# Nanobody substitutions against CcmA

A binder for this site on the cell shape determination protein CcmA, from Candidatus Glassbacteria, must cover β-strands and loops where hydrophobic side chains lie among both acids and bases. The chemical problem is to bury the nonpolar surface without leaving charges unpaired. All structures and binding outcomes here are computed, not measured.

Target sequence, possibly a single domain: MFNKKHRIVIDSINSVLGESTHLDGKLVFAGTMRIDGKVDGEIFSEKKSGVLNTLIIGEKASISGDIHADTVINSGQICGNIFAASRVAINDPGSLIGDVETAELTVEEGVIFNGKCIMLRQ

Starting nanobody: QVQLQESGGGLVQAGGSLRLSCAGSGRTSSISNMAWFRQAPGKEREFVSSIALEGGFEVYRDSVKGRFTIARDNAANAVYLQMNSLKPEDTAVYYCAARKSRGTDYYWGQGTQVTVSS

The two are predicted to dock like this:
């Protein structure tokens, strides 16, 4: 996941959904979660004071549904809307078909982003 | 298909408080996110706050953090915006908005006027 010059340093991961996993339903997480498998459903983060919820989506991951977090770092395939309070990054070879609501959006060159962006600041 | 009705707007002195309410009706079962936007005269509509209907994840624009609180009544498909320490720059028409899971557009309410005088 962190193979590009825009590498993000992740100090710890609280939860992992491995690449052999297929979840059909609702996922609720807290802290930092990495997804390498397939999710068909909604992803929600648990809001707690002082806790930042980061979702990291690996290159082989596939998400079909909406995502709610503080930060979403996407290197996989997402079909759905992203509601991220702080930041969304779409890194190669990631793709997004859907809208983004976030304070900061970064999109690497050559990725697919097909949707609208609503900036939460300014 | 989804109807939203805001209430609770009005005139208030700077430093005062207001509580906005938004009730949803119609086909509300697939709504995944509800939000407040606002529009001052001559300005673009801007995001204020949102809440995810599962997990309760709240988002706020920076200028209202610590002053505004969004809340949801899951049974009623309703959202509230508690606005404290109001400033004249908070003067705007406030719109309730709802988005269905994987939806491409918001459903919008009619808006409620909030006026904050010095």
């Amino acid at each position: 996941m962190f193979n590009k010059k825009h590498r993000i340093v992740i100090d710890s991961i609280n939860s992992v959904l491995g690449e052999s996993t297929h979840l059909d339903g609702k996922l609720v997480f807290a802290g930092t979660m990495r997804i390498d498998g397939k999710v068909d459903g909604e992803i929600f983060s648990e809001k707690k004071s002082g806790v930042l919820n980061t979702l990291i989506i690996g290159e082989k991951a596939s998400i079909s549904g909406d995502i709610h977090a503080d930060t979403v770092i996407n290197s996989g395939q997402i079909c759905g809307n992203i509601f991220a309070a702080s930041r969304v990054a779409i890194n190669d070879p990631g793709s997004l078909i859907g809208d983004v609501e976030t304070a900061e959006l970064t999109v690497e060159e050559g990725v697919i982003f097909n949707g609208k962006c609503i900036m939460l600041r300014q | 298909q989804v109807q939203l009705q805001e209430s609770g707007g009005g005139l208030v002195q700077a430093g005062g408080s207001l509580r906005l309410s938004c009730a949803g009706s119609g086909r509300t079962s697939s709504i995944s996110n509800m939000a407040w936007f606002r529009q001052a005269p001559g300005k673009e509509r801007e995001f204020v706050s949102s809440i995810a209907l599962e997990g309760g994840f709240e988002v706020y624009r920076d200028s209202v953090k610590g002053r505004f609180t969004i809340a949801r009544d899951n049974a009623a498909n309703a959202v509230y915006l508690q606005m404290n320490s109001l400033k004249p720059e908070d003067t705007a028409v406030y719109y309730c908005a709802a988005r269905k899971s994987r939806g491409t557009d918001y459903y919008w309410g009619q808006g409620t006027q909030v006026t904050v005088s010095s």

Numbering is sequential along each chain and follows no antibody scheme. Substitutions are always in the binder, and each mutant is built on and compared with the working design, the best so far.

Initially, CDR1 touches target Phe83, CDR2 covers target Phe44 and His68, and CDR3 makes mostly polar contacts. The framework reaches target Leu120 and Arg121.

## Asn33Ile+Arg99Tyr+Arg102Gly

This mutant is predicted to be strongly deleterious and is dropped. In the starting design, Asn33 in CDR1 rests on target Phe83, while in CDR3 Arg99 pairs with target Asp99, and Arg102 with target Asp40. The mutant has no reliable pose. Removing positive charge opposite acids is a plausible cause, but the substitutions cannot be judged separately.

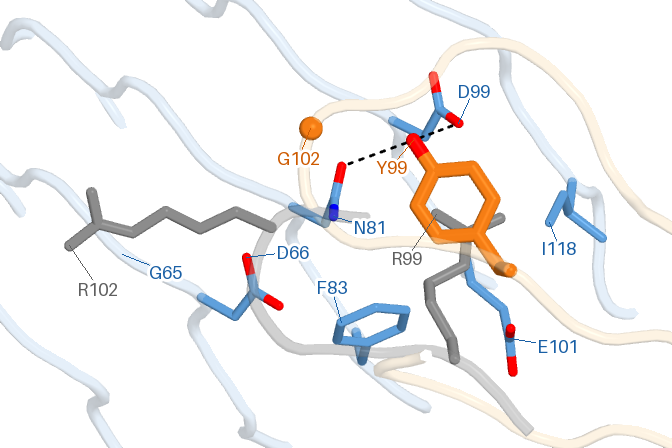
Arg102Gly and Arg99Tyr near target Asp66, Phe83 and Asp99, with old side chains gray, new ones orange and target residues blue. Each close-up shows one of several predicted models, with close polar atoms joined by dashes; the text goes by what most predictions agree on, which may be fewer bonds.

## Ser32Asn+Gly55Leu

Predicted binding diminishes with Ser32Asn+Gly55Leu, so the working design stands. Ser32 in CDR1 only grazes target Asp66 and His68, as Gly55 in CDR2 does target residues 45–47. The larger side chains may fit poorly, though the mutant's placement is too uncertain to tell.

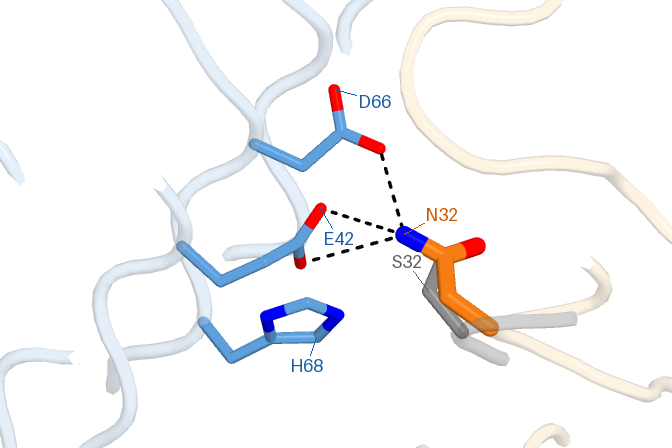
Ser32Asn with target Glu42, Asp66 and His68.

## Thr104Asp+Asp105Glu

These CDR3 substitutions are predicted to be neutral and are not kept. The backbone hydrogen bond from Thr104 to target Lys116 gives way to glancing contact, and Glu105 loses the faint touch that Asp105 has with that lysine. Neither original contact appears essential.

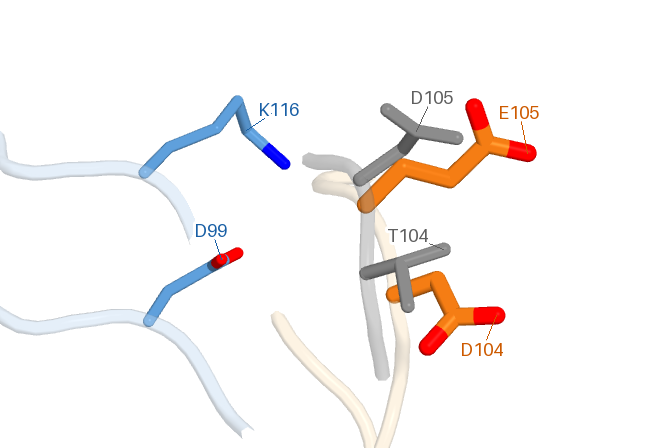
Thr104Asp and Asp105Glu with target Asp99 and Lys116.

## Asn33Ile+Gly55Tyr+Tyr106Arg

The prediction for this combination is strongly deleterious, and it is discarded. It alters Asn33 on target Phe83, adds a ring at Gly55, and removes the CDR3 tyrosine that lies against and hydrogen-bonds to target Glu101. Arginine could in principle pair with that acid, but no dependable pose emerges and the cause remains open.

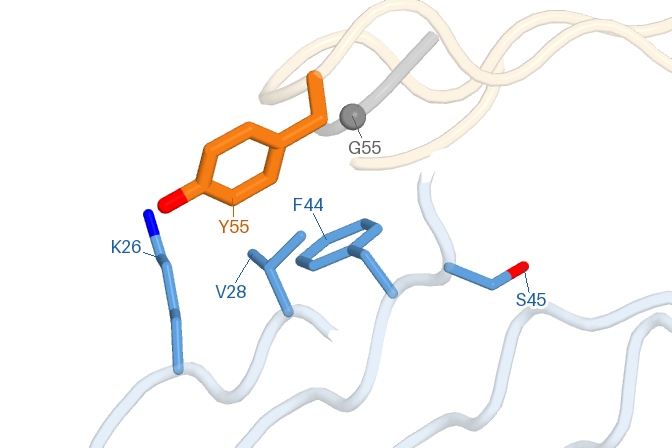
Gly55Tyr with target Lys26, Val28, Phe44 and Ser45.

## Ser29Phe

Ser29Phe is predicted to diminish binding and is set aside. Ser29 in CDR1 has no consistent contact with the target, and the mutant cannot be placed with confidence. The contacts do not explain the loss.

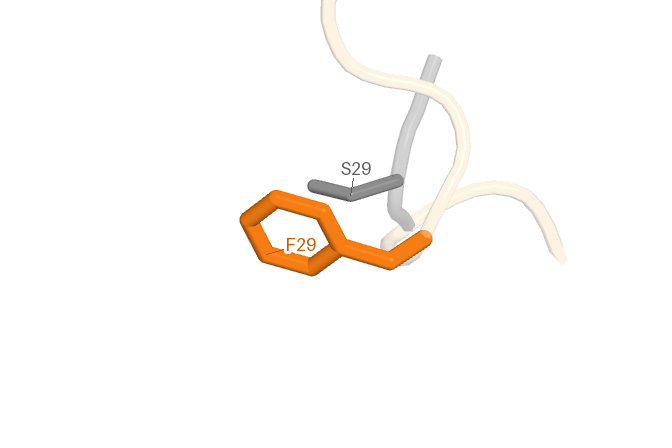
Ser29Phe, with no target residue close enough to draw.

## Gly55Asn+Glu58Asp

This CDR2 pair is predicted to boost binding and enters the working design. Where Gly55 only skims the surface, Asn55 lies against target Phe44 and hydrogen-bonds to the backbone of target Ser45. Asp58 forms a salt bridge with target Lys47, which the longer glutamate only brushes. Binder Asn33 also gains a hydrogen bond to target His68, while binder Phe57 leaves target Asp70 and Ala85. Either substitution, or both, could account for the gain.

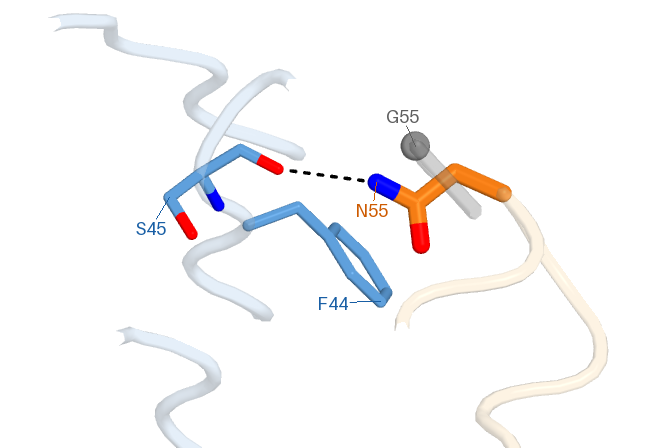
Gly55Asn with target Phe44 and Ser45.

## Asn55Leu+Asp58Pro+Ser101Asp

A large drop in binding is predicted for this mutant, which is not retained. It replaces Asn55 at target Phe44 and Ser45, removes the carboxylate facing target Lys47, and puts an acid where Ser101 in CDR3 hydrogen-bonds to target Glu42. Lost pairing and charge repulsion are both plausible, but there is no credible pose to inspect.

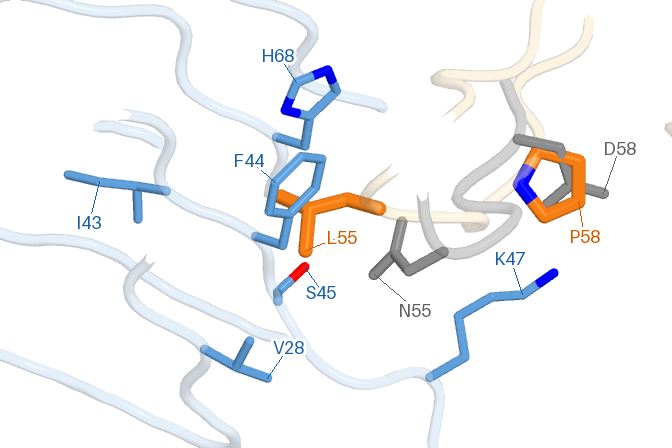
Asn55Leu and Asp58Pro, laid onto the earlier design's pose, near target Phe44, Ser45 and Lys47.

## Ser101Pro+Gly103Ser+Asp105Tyr

Together these CDR3 substitutions are predicted to be strongly beneficial, and they are carried forward. Pro101 gives up the serine's hydrogen bond to target Glu42, and Ser103 keeps the glycine's backbone bond to target Asn81. Tyr105 makes no steady contact, whereas Asp105 in the preceding design pairs with target Lys116.

Elsewhere, binder Phe57 gains packing with target Phe83 and binder Thr104 with target Asp99, while binder Arg102 loses its bridge to target Asp40. The contacts explain little of so large a gain. Adding proline and removing glycine may stiffen the loop in a useful shape, although no substitution is tested alone.

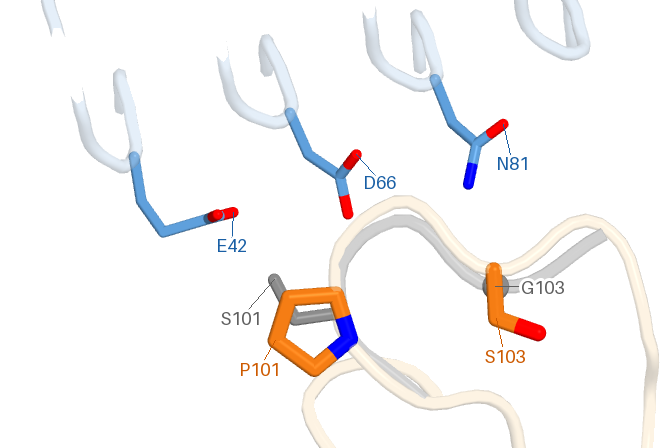
Ser101Pro and Gly103Ser with target Glu42, Asp66 and Asn81.

## Asn55Thr

Asn55Thr is predicted to diminish binding sharply, so asparagine stays. Threonine preserves both the packing on target Phe44 and the hydrogen bond to target Ser45. Farther away, binder Phe47 loses target Glu101 and Ile118, and binder Ser50 loses its bond to Glu101, although binder Phe57 and Arg99 gain contacts. The β-branched side chain may shift CDR2 and with it the seating of the nanobody.

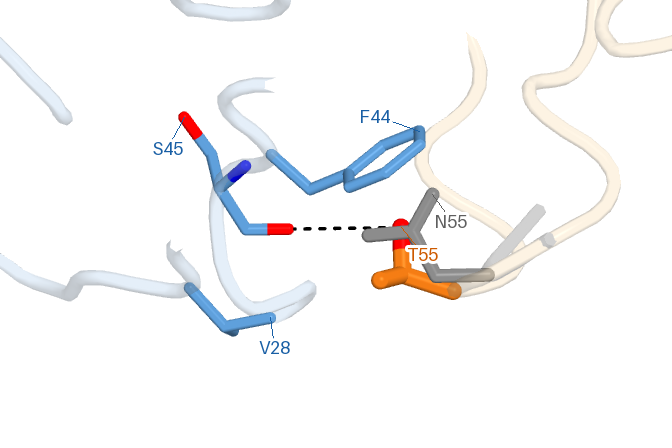
Asn55Thr with target Val28, Phe44 and Ser45.

## Asp58Arg

This charge reversal is predicted to be highly deleterious and is rejected. Asp58 pairs with target Lys47, which arginine would be expected to repel. The mutant has no reliable pose, but as a single substitution it supports a role for the acid.

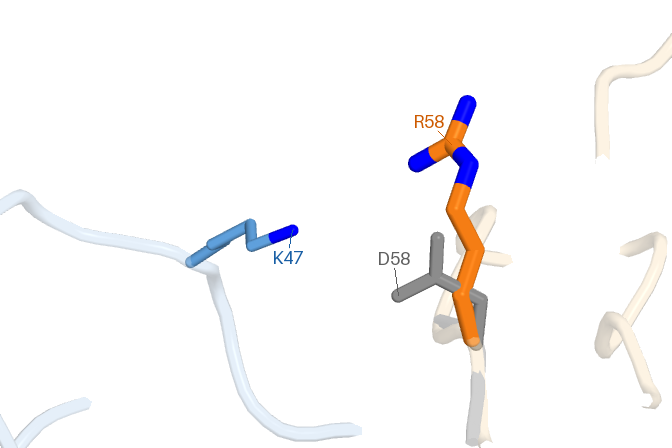
Asp58Arg, laid onto the earlier design's pose, with target Lys47.

## Ser50Arg

With Ser50Arg, predicted binding diminishes, and serine is kept. This CDR2 position trades a hydrogen bond to target Glu101 for a salt bridge and packing on target Phe83, and binder Arg99 gains similar contacts. However, binder Phe47 comes away from target Glu101 and Ile118, and binder Ala52 from target His68. The arginine's bulk seems to cost more than its charge returns.

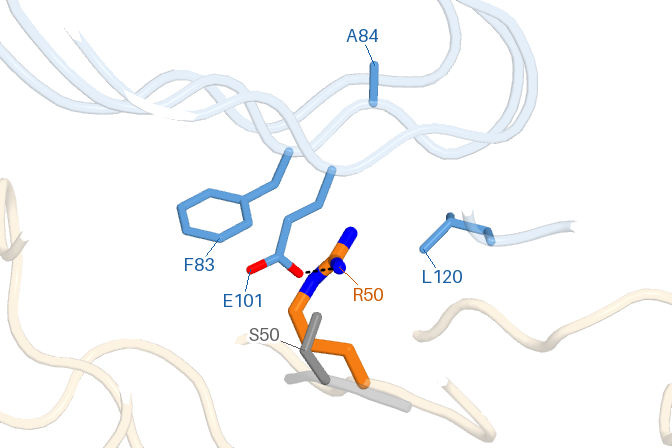
Ser50Arg with target Phe83, Ala84, Glu101 and Leu120.

## Glu54Asp+Phe57Val

Shortening these CDR2 side chains is predicted to be strongly deleterious, leaving the working design unchanged. Glu54 lies across target Phe44 and pairs with target Lys26, while Phe57 covers target His68, Ala69 and Phe83. The mutant's pose is uncertain. Aspartate may lack the reach, or valine the surface area, to maintain these contacts.

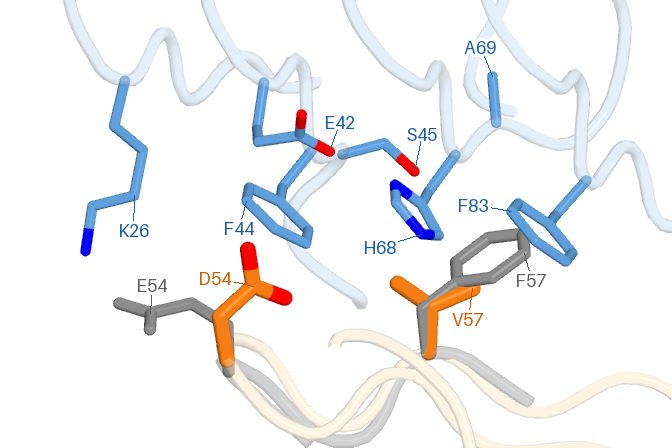
Phe57Val and Glu54Asp, laid onto the earlier design's pose, near target Lys26, Phe44, His68 and Phe83.

## Asp58Ile+Arg102Tyr+Thr104Ile

This mutant is predicted to diminish binding greatly and goes no further. It removes the partner of target Lys47, the arginine that hydrogen-bonds to target Ser64 and lies over target Gly65 and Gly80, and the threonine against target Asp99. No trustworthy pose results. More hydrophobic side chains probably suit these polar surroundings poorly, though their separate effects are unknown.

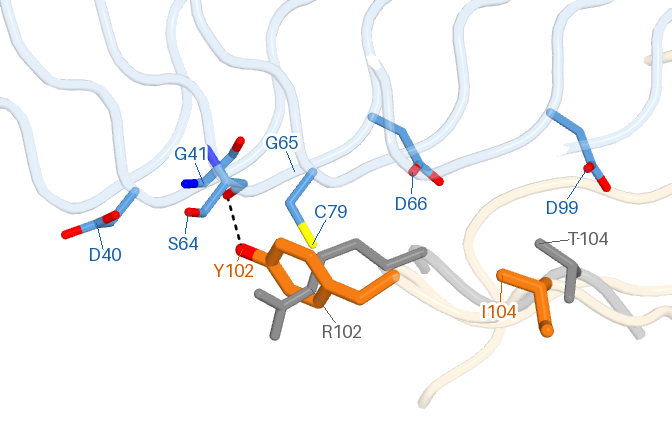
Arg102Tyr and Thr104Ile near target Asp40, Ser64, Gly65 and Asp99.

## Asp58Phe+Pro101Phe

The paired phenylalanines are predicted to be strongly deleterious and are not adopted. Phe58 rests on target Lys47 but cannot form a salt bridge. Phe101 spreads over target Gly41, Glu42, Gly65 and Asp66, where proline makes only light contact. Binder Arg102 regains target Asp40, but binder Phe47 and Ser50 both lose target Glu101. Extra packing on charged surface apparently fails to offset the losses.

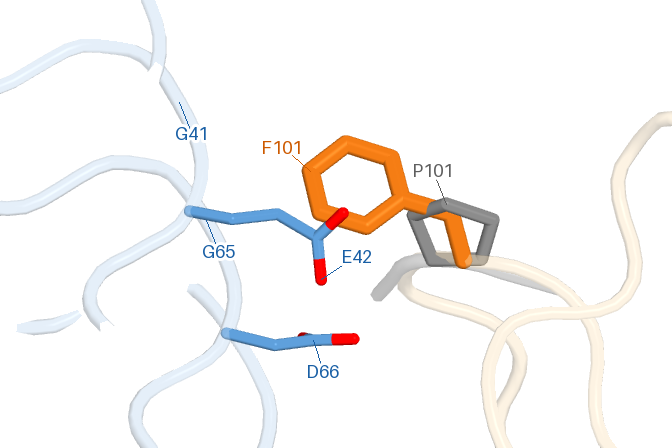
Pro101Phe with target Gly41, Glu42, Gly65 and Asp66.

## Tyr106Ala

Tyr106Ala is predicted to be beneficial and joins the working design. Alanine gives up the tyrosine's hydrogen bond to target Glu101 and makes no steady contact itself. Binder Arg99 now pairs with Glu101 and packs on target Phe83, while framework Phe37 reaches target Ile118. Binder Ala52 loosens from target His68, and binder Thr104 loses its packing on target Asp99 and its bond to target Lys116. Removing the ring may let neighboring side chains settle more favorably.

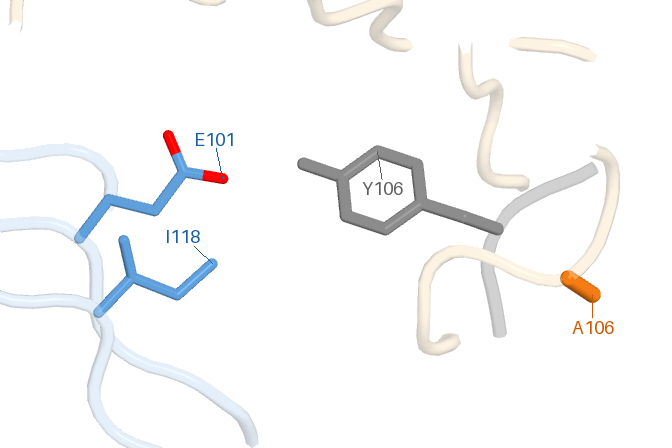
Tyr106Ala with target Glu101 and Ile118.

## Ser32Asn+Ala52Val+Thr104Val

For this combination, binding is predicted to fall steeply, and the working design is retained. Asn32 turns a faint contact into a hydrogen bond to target Asp66, and Val52 packs more fully on target Phe44 and His68. Val104, however, lacks the hydroxyl and loses threonine's bond to target Asp99. Binder Phe37, Phe47 and Asn55 also lose packing on target Ile118, Glu101 and Phe44, respectively, suggesting that local gains come at the expense of overall fit.

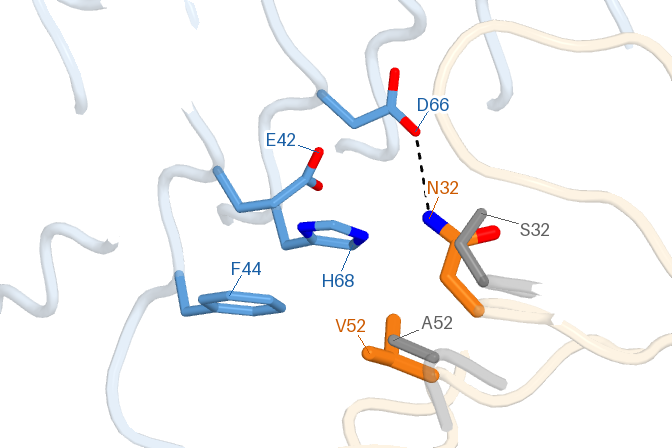
Ala52Val and Ser32Asn with target Glu42, Phe44, Asp66 and His68.

## The resulting design

The best design carries Gly55Asn+Glu58Asp+Ser101Pro+Gly103Ser+Asp105Tyr+Tyr106Ala. It is predicted to bind far better than the start, with a confidently modelled interface in which binder Tyr105 now packs against and hydrogen-bonds to target Glu101.

Final sequence: QVQLQESGGGLVQAGGSLRLSCAGSGRTSSISNMAWFRQAPGKEREFVSSIALENGFDVYRDSVKGRFTIARDNAANAVYLQMNSLKPEDTAVYYCAARKPRSTYAYWGQGTQVTVSS

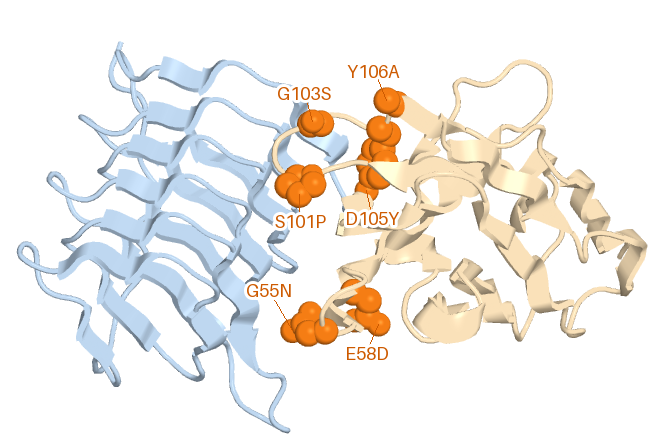
The final complex, with the target pale blue, the binder pale orange and side chains that differ from the start as orange spheres.

## What the predictions favor

The favored binder covers the target's hydrophobic patches with aromatic rings: Phe57 on target His68 and Phe83, and framework Phe37 and Phe47 around target Ile118 and Leu120. Binder acids meet the target's bases, with Glu54 at Lys26, Asp58 at Lys47 and Asp62 at Arg121. Target Asp99 and Glu101 are served by binder Arg99 and by hydrogen bonds from binder Ser50, Thr104 and Tyr105, while binder Arg102 lies along target residues 64–66. Several of these roles rest on modelled contacts alone.

Single substitutions favor asparagine over threonine at binder position 55, aspartate over arginine at 58, serine over phenylalanine at 29, serine over arginine at 50, and alanine over tyrosine at 106. Pro101, Ser103 and Tyr105 are supported as a set.

The predictions argue against stripping charged partners from the interface, and against added bulk that gains a local contact while loosening the framework from target Glu101 and Ile118.